# Side-chain swaps in a nanobody against a diguanylate cyclase

The target is a diguanylate cyclase from Novimethylophilus kurashikiensis.

Target sequence: MLQEDAANGRARELWAWDNSAMATIDIKQQHTLGREAAKQSAEKIAQKLKRELNADYRWQGETLKFDCPGAQGGIEVGEHEVRVAVDLSFLLRPMKGRIEREIHEYLAECLG

Starting nanobody, numbered sequentially along the chain: QVQLVESGGRLVQTGGSLRLSCAASGDTGLIDVMGWFRQAPGKEREFVAAIGTDEDGPYYADSVAGRFTISRDNAKNTVALQMNSLKPEDTAIYYCAAVAFRRRLVFKVYWGQGTQVTVSS

This is the structural model for those sequences.
Amino acid sequence: MLQEDAANGRARELWAWDNSAMATIDIKQQHTLGREAAKQSAEKIAQKLKRELNADYRWQGETLKFDCPGAQGGIEVGEHEVRVAVDLSFLLRPMKGRIEREIHEYLAECLG
Amino acid sequence: QVQLVESGGRLVQTGGSLRLSCAASGDTGLIDVMGWFRQAPGKEREFVAAIGTDEDGPYYADSVAGRFTISRDNAKNTVALQMNSLKPEDTAIYYCAAVAFRRRLVFKVYWGQGTQVTVSS
């Protein structure tokens, strides 16, 4: 609920998700860490996104929600798998394939 | 830092054509995506077209598909937007945008200052 302030207005115009367009990444990755260790790995990923992309994140149950310029999504952590869902702005759509591959690689490193 | 400079915006008649250009300069390195957005008075900024260096693209908004063509010269780090069959609804400030990946999953977005396109009846 930040419609009027400059941060919300600028985010909606320059960095915020384009509500009229969608490009969706939806990845499931198996792991053997168990839920608590996988949640710790997801937190480390979120901390990196906060440092590198100025992302905001929060936990909502077993799902880590994140929001950064051009992308938003979540990491749903299960006992034996994680699911990463990312909605990309149209500007990032030509990079969807690369972003998917990089997410797969990063999850393998962090969950392996 | 990357700087984007648009050119080519002007007044044209309905049904006319116009070509916009955008040049990237500075510490450009590899620019992964270049594209165009536009903003009409009183409206939200909207996507027009984008083109990458990978196998994907180009991509167009439904409102301009078939009338606009985006093209890119990777050697010069320039992108162009050929706009045909222009309509008054295409009147807007057109912004160039670029995306550069700095490292895995880390990218920066750059914006130009915009160029005005006005389509008269």

All structures and binding changes here are computed predictions, not measurements.

## Variant 1

Problem: Consider V33I/G52V/F107H. Does it raise, lower or preserve predicted binding?

Solution: It lowers it. In CDR1, Ile33 keeps the target's Leu91 and Met95 but loses Pro94, which CDR2's Val52 now meets. In CDR3, His107 retains phenylalanine's contacts and hydrogen-bonds to the target's Pro69 backbone. However, the binder shifts, and its Leu105 loses target Ile103 and a backbone hydrogen bond to Glu102, possibly outweighing the gains.

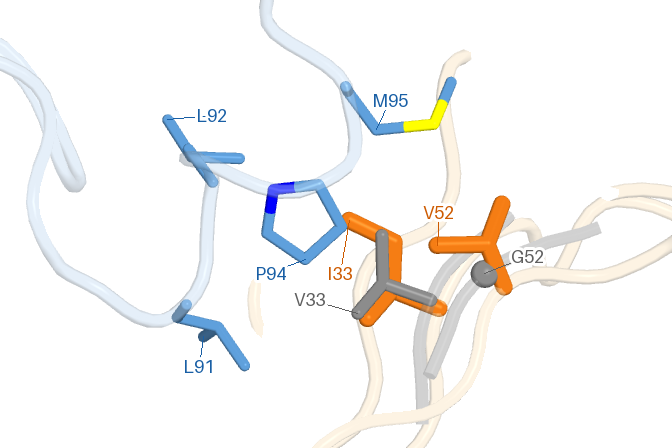
V33I and G52V beside target Leu91, Leu92, Pro94 and Met95, with old side chains gray, new ones orange and target residues blue. Throughout, dashed lines are the polar contacts of just the one model drawn; only those that persist from model to model count as bonds in the text.

## Variant 2

Problem: I'm deciding whether to order V99T/L105Y. Is it expected to bind better or worse than the current lead?

Solution: Worse; predicted binding drops. In CDR3, the more polar Thr99 holds target Leu91 but loses Leu92. Tyr105 gives up leucine's place against the target helix carrying Glu102, Ile103 and Tyr106, and the binder moves. The ring may fit that place poorly.

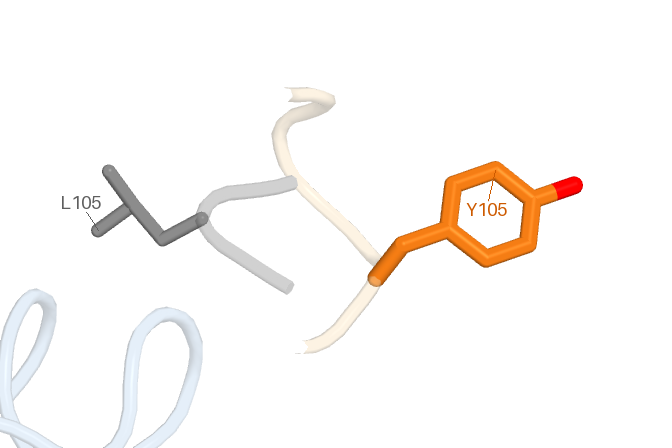
L105Y, with the old binder laid onto the new pose.

## Variant 3

Problem: True or false: R103K/F107Q would boost predicted affinity.

Solution: False; it falls sharply. The variant has no reliable modelled placement, so its contacts are unknown. In the current lead, Arg103 pairs with target Glu52, while Phe107 rests against target Leu53 and Leu92. Lysine keeps the charge, but polar glutamine plausibly suits those leucines badly.

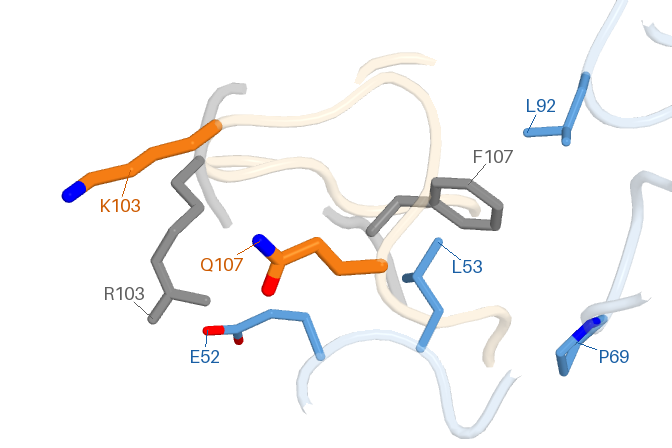
F107Q and R103K laid onto the earlier pose, with target Glu52, Leu53, Pro69 and Leu92.

## Variant 4

Problem: Is G52H/A97E/V99P predicted to be a stronger binder?

Solution: No, a much weaker one, with no dependable docking position. The binder's Ala97 and Val99 normally cover target Leu91. Glutamate could bury a charge there, proline could distort CDR3, and histidine adds bulk near target Pro94. Any of these might be responsible.

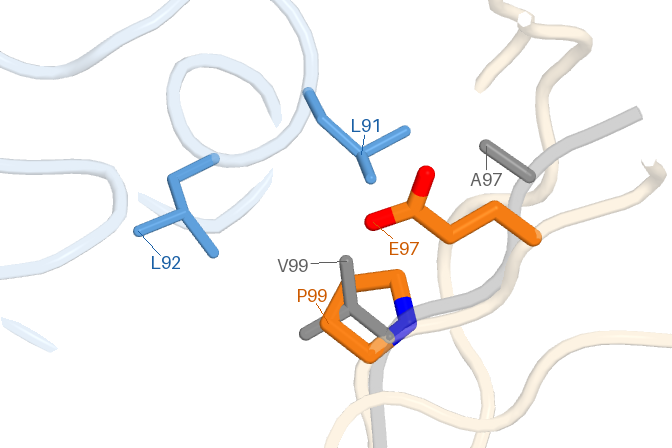
V99P and A97E with target Leu91 and Leu92.

## Variant 5

Problem: Does D32F/V99L disrupt the modelled association with the target?

Solution: Yes, severely, and the binder's position becomes uncertain. Phenylalanine cannot replace the salt bridge from CDR1's Asp32 to target Arg98. Leucine keeps position 99 hydrophobic, but may be too long for valine's space against target Leu91 and Leu92.

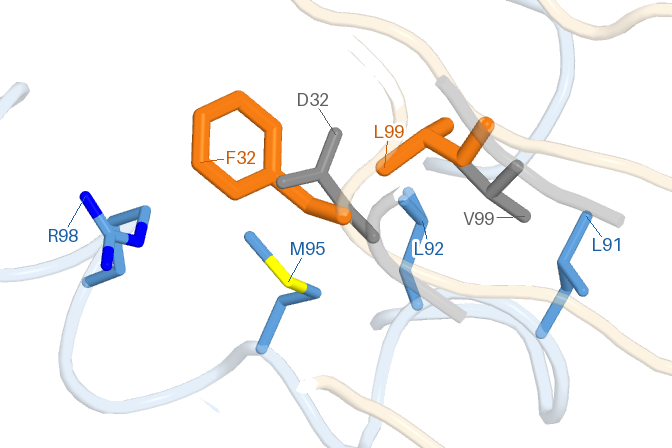
D32F and V99L with target Leu91, Leu92, Met95 and Arg98.

## Variant 6

Problem: Does D32E/G57I/F107W do anything to predicted binding?

Solution: Yes, it strengthens it, and this variant becomes the current lead. Glu32 preserves the salt bridge to target Arg98, while Ile57 in CDR2 finds no lasting partner. Trp107 keeps target Leu53 and Leu92, reaches Ile99 and hydrogen-bonds to the Pro69 backbone. As the binder shifts, its Phe101 also meets Leu92. A large ring with a hydrogen-bond donor seems well matched here, though the swaps are not tested separately.

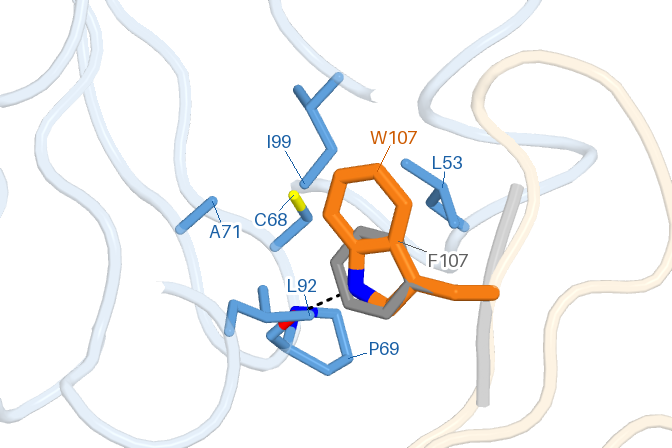
F107W among target Leu53, Cys68, Pro69, Ala71, Leu92 and Ile99.

## Variant 7

Problem: Consider A50I/F101Y/L105A. Does predicted binding rise, fall or hold?

Solution: It falls steeply. CDR2's Ile50 gains target Pro94, and CDR3's Tyr101 hydrogen-bonds to Glu102 while losing Leu92. Ala105 keeps its backbone bond to Glu102 but loses leucine's packing against that residue, Ile103 and Tyr106. The binder moves, and the new contacts apparently cannot compensate for the losses.

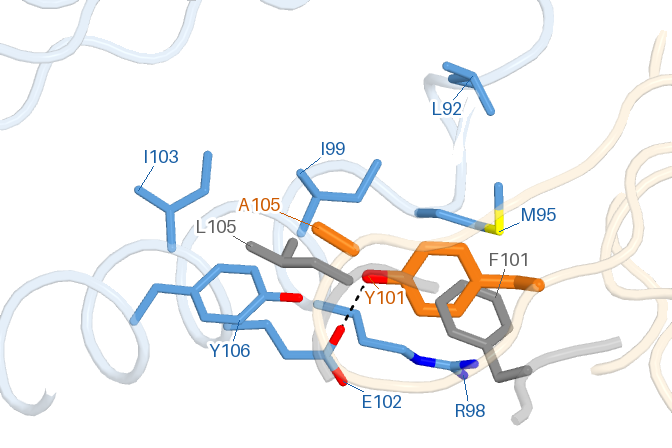
F101Y and L105A with target Met95, Arg98, Ile99, Glu102, Ile103 and Tyr106.

## Variant 8

Problem: I'm weighing an order for V33F/V106M/V109I. Should I expect better or worse binding than the current lead's?

Solution: Far worse, by prediction. Phe33 keeps target Leu91 and Pro94 but loses Met95, and the binder's Phe101 leaves Leu92. In CDR3, Met106 meets target Glu52 as valine does, and Ile109 settles against Pro69. Crowding at position 33 is possible, but these modest changes do not explain so large a drop.

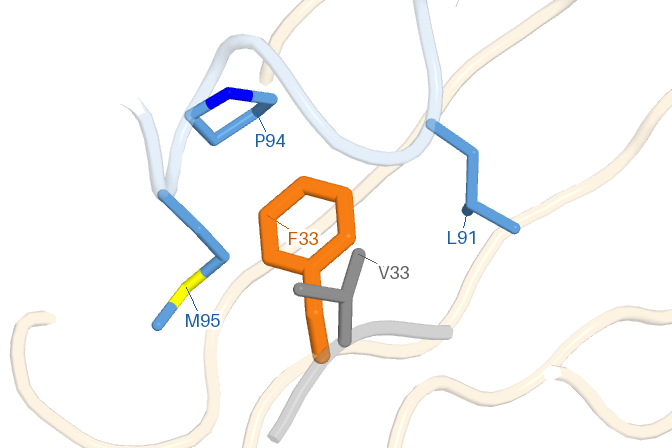
V33F with target Leu91, Pro94 and Met95.

## Variant 9

Problem: True or false: V33N/Y59K would raise modelled affinity.

Solution: False; it goes down. Asn33 trades valine's nonpolar contact with target Leu91 for a hydrogen bond to its backbone. In CDR2, Lys59 loses tyrosine's contact with target Phe90, and the binder shifts. This largely hydrophobic patch probably prefers the original side chains.

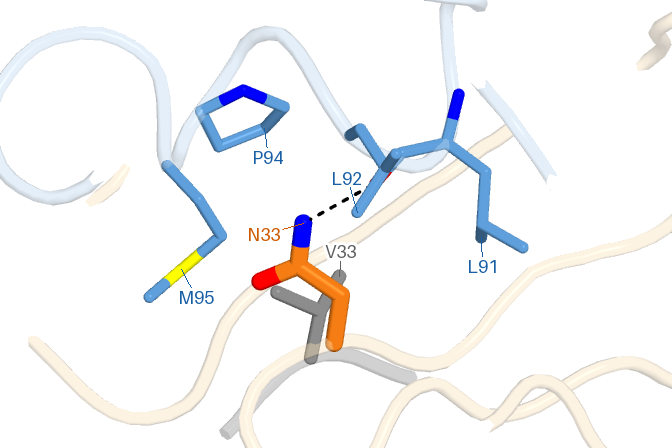
V33N with target Leu91, Leu92, Pro94 and Met95.

## Variant 10

Problem: Is G35E/Y59W/R104S a stronger binder in the prediction?

Solution: No, it is weaker. Glu35 in CDR1 brings a charge against target Leu91, which the binder's Ala97 leaves as the complex rearranges. Trp59 meets target Arg93 and Pro94 instead of Phe90. In CDR3, Ser104 loses arginine's salt bridge to target Glu109. Either change in charge could be costly.

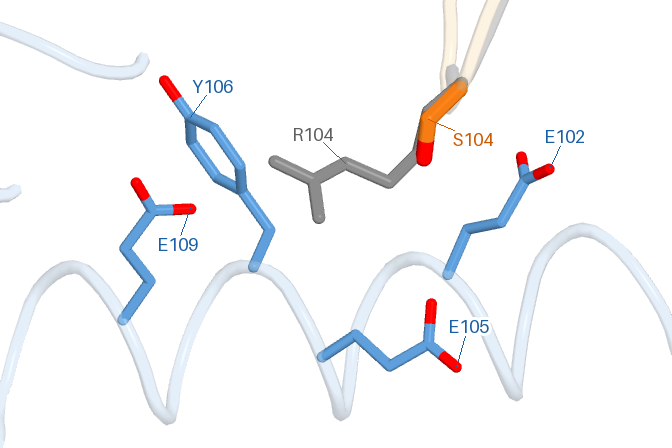
R104S with target Glu102, Glu105, Tyr106 and Glu109.

## Variant 11

Problem: Does G29S/V106I disrupt the predicted association?

Solution: No, it is essentially unaffected, and the current lead stays. Position 29 in CDR1 has no persistent target partner with either residue. Ile106 keeps target Glu52 and also reaches Leu53, so an added contact need not bring a benefit.

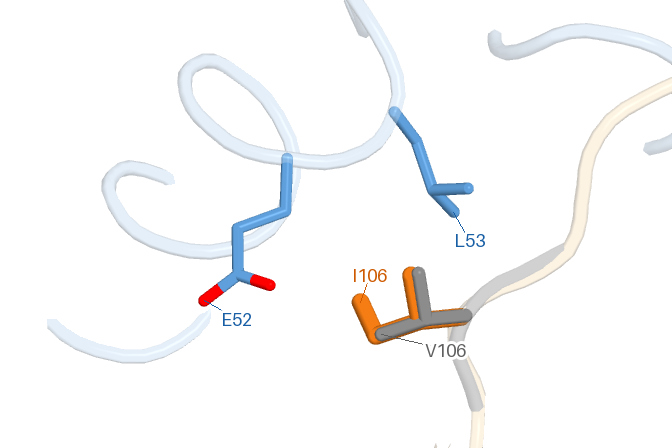
V106I with target Glu52 and Leu53.

## Variant 12

Problem: Does E32A/R104S/L105I change predicted binding at all?

Solution: Yes, it weakens it greatly. Ala32 and Ser104 forfeit the salt bridges to target Arg98 and Glu109. Ile105 gains target Leu49 but loses Ile103, Tyr106 and the backbone bond to Glu102. The binder shifts, and its Trp107 leaves target Ile99. Lost charge pairing and altered branching may both contribute.

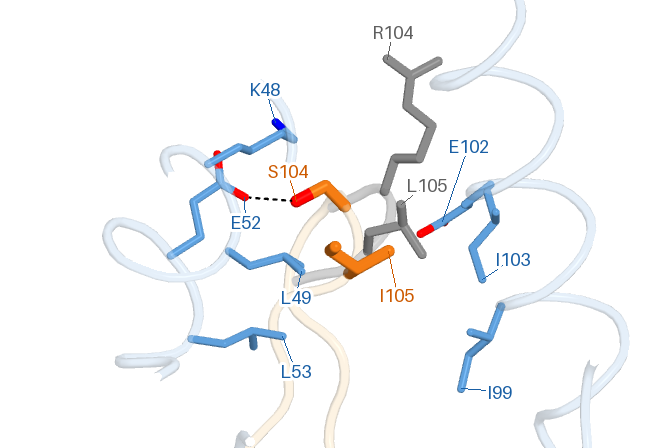
L105I and R104S with target Lys48, Leu49, Glu52, Glu102 and Ile103.

## Variant 13

Problem: Consider Y59W/L105G. Is binding predicted to increase, decrease or stay level?

Solution: It decreases drastically, leaving no trustworthy bound arrangement. Tryptophan enlarges the ring beside target Phe90. Glycine removes the side chain lying against target Ile103 and Tyr106, and may loosen CDR3. Variant 10 still docks with Trp59, which points suspicion toward Gly105.

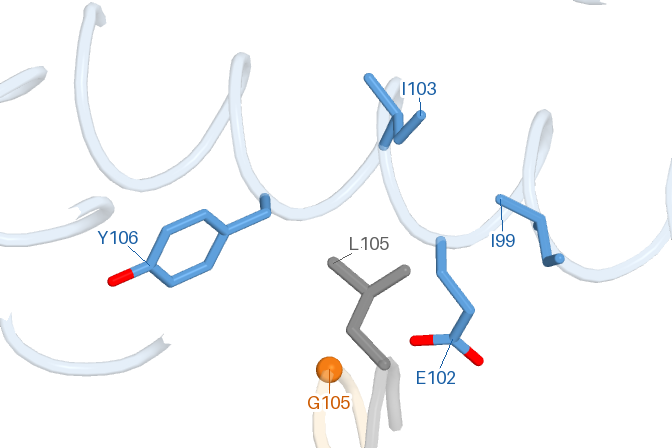
L105G with target Ile99, Glu102, Ile103 and Tyr106.

## Variant 14

Problem: I might order R103G/V109I. Is its predicted binding better or worse than the current lead's?

Solution: Better, and it takes over as the current lead. Gly103 surrenders the salt bridge to target Glu52, which therefore appears dispensable. Ile109 sits against target Pro69 and Leu91, which valine only brushes. Fuller packing or a more flexible CDR3 may help, but V109I also appears in the much weaker variant 8, so credit remains uncertain.

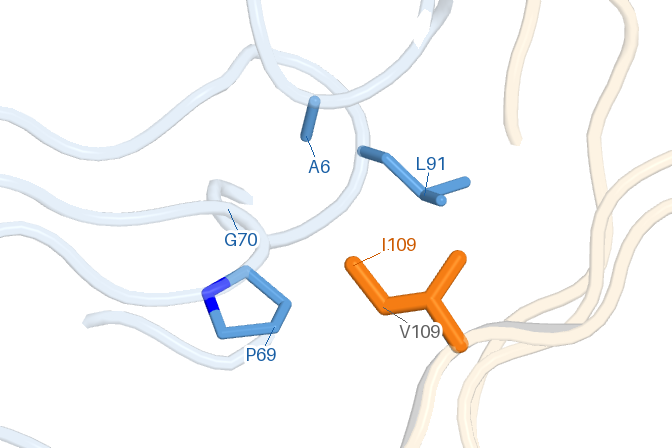
V109I with target Ala6, Pro69, Gly70 and Leu91.

## Variant 15

Problem: True or false: G29S/G52A would improve computed affinity.

Solution: False; it stays about level, and neither swap is kept. Ser29 remains uninvolved, and Ala52 only grazes target Pro94. The binder's Phe101 regains target Leu92, a contact lost in variant 14, without evident benefit.

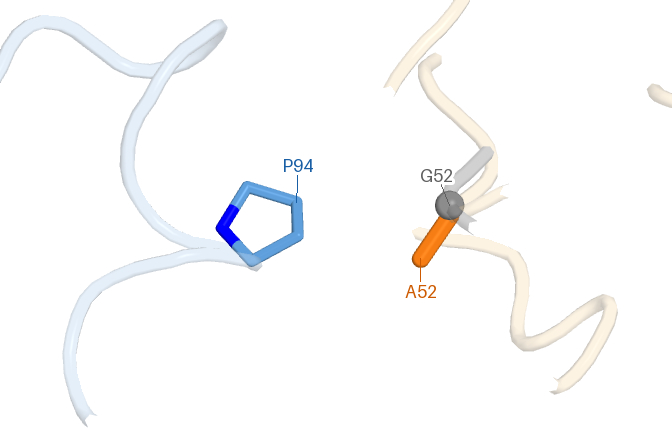
G52A with target Pro94.

## Variant 16

Problem: Is G29S/I31V/K108R expected to be a stronger binder?

Solution: No, it is predicted to bind about as well, so the current lead stands. Positions 29 and 31 in CDR1 and 108 in CDR3 engage the target neither before nor after, which probably explains why these mild swaps matter little.

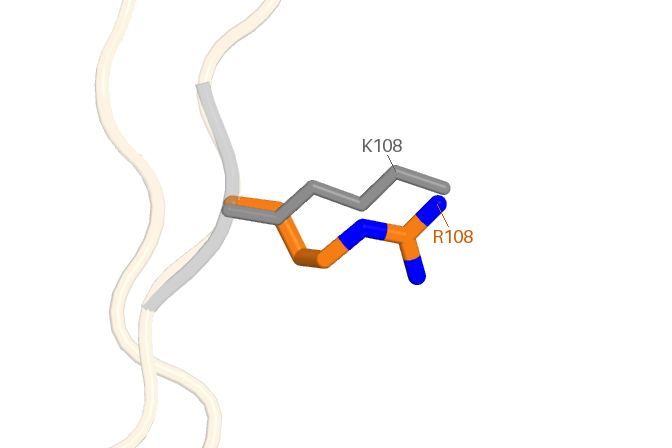
K108R, with no target residue near enough to draw.

## What the predictions favor

The best design is variant 14, carrying D32E/G57I/R103G/F107W/V109I. It has a confidently modelled interface and is predicted to bind far better than the starting nanobody.

Final sequence: QVQLVESGGRLVQTGGSLRLSCAASGDTGLIEVMGWFRQAPGKEREFVAAIGTDEDIPYYADSVAGRFTISRDNAKNTVALQMNSLKPEDTAIYYCAAVAFRGRLVWKIYWGQGTQVTVSS

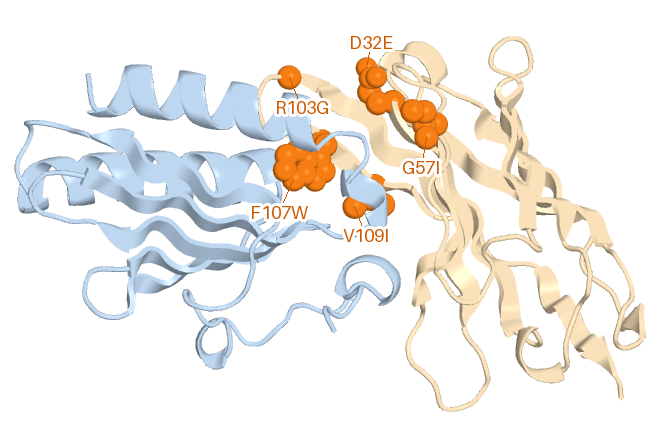
The final complex, with the target pale blue, the binder pale orange and side chains that differ from the start as orange spheres.

Because the swaps come in groups, preferences at single positions are inferences. The predictions favor nonpolar coverage of the target's stretch from Phe90 to Met95. The binder supplies this through compact Val33, Ala97 and Val99, aromatic Tyr59 and Phe101, framework Phe37 and Phe47, and Ile109.

In CDR3, they favor Trp107, which spans target Leu53, Ala71, Leu92 and Ile99 and bonds to the Pro69 backbone. They also favor Leu105 against the helix bearing target Glu102, Ile103 and Tyr106. Charge seems useful where an acid at binder position 32 faces target Arg98 and where binder Arg104 faces Glu109, whereas the salt bridge to target Glu52 can go.

The predictions argue against adding charge beside target Leu91, removing the pairings with Arg98 and Glu109, or replacing the binder's Val33, Val99 or Leu105. Every variant that alters one of these binder residues fares worse, even when the replacement is chemically similar.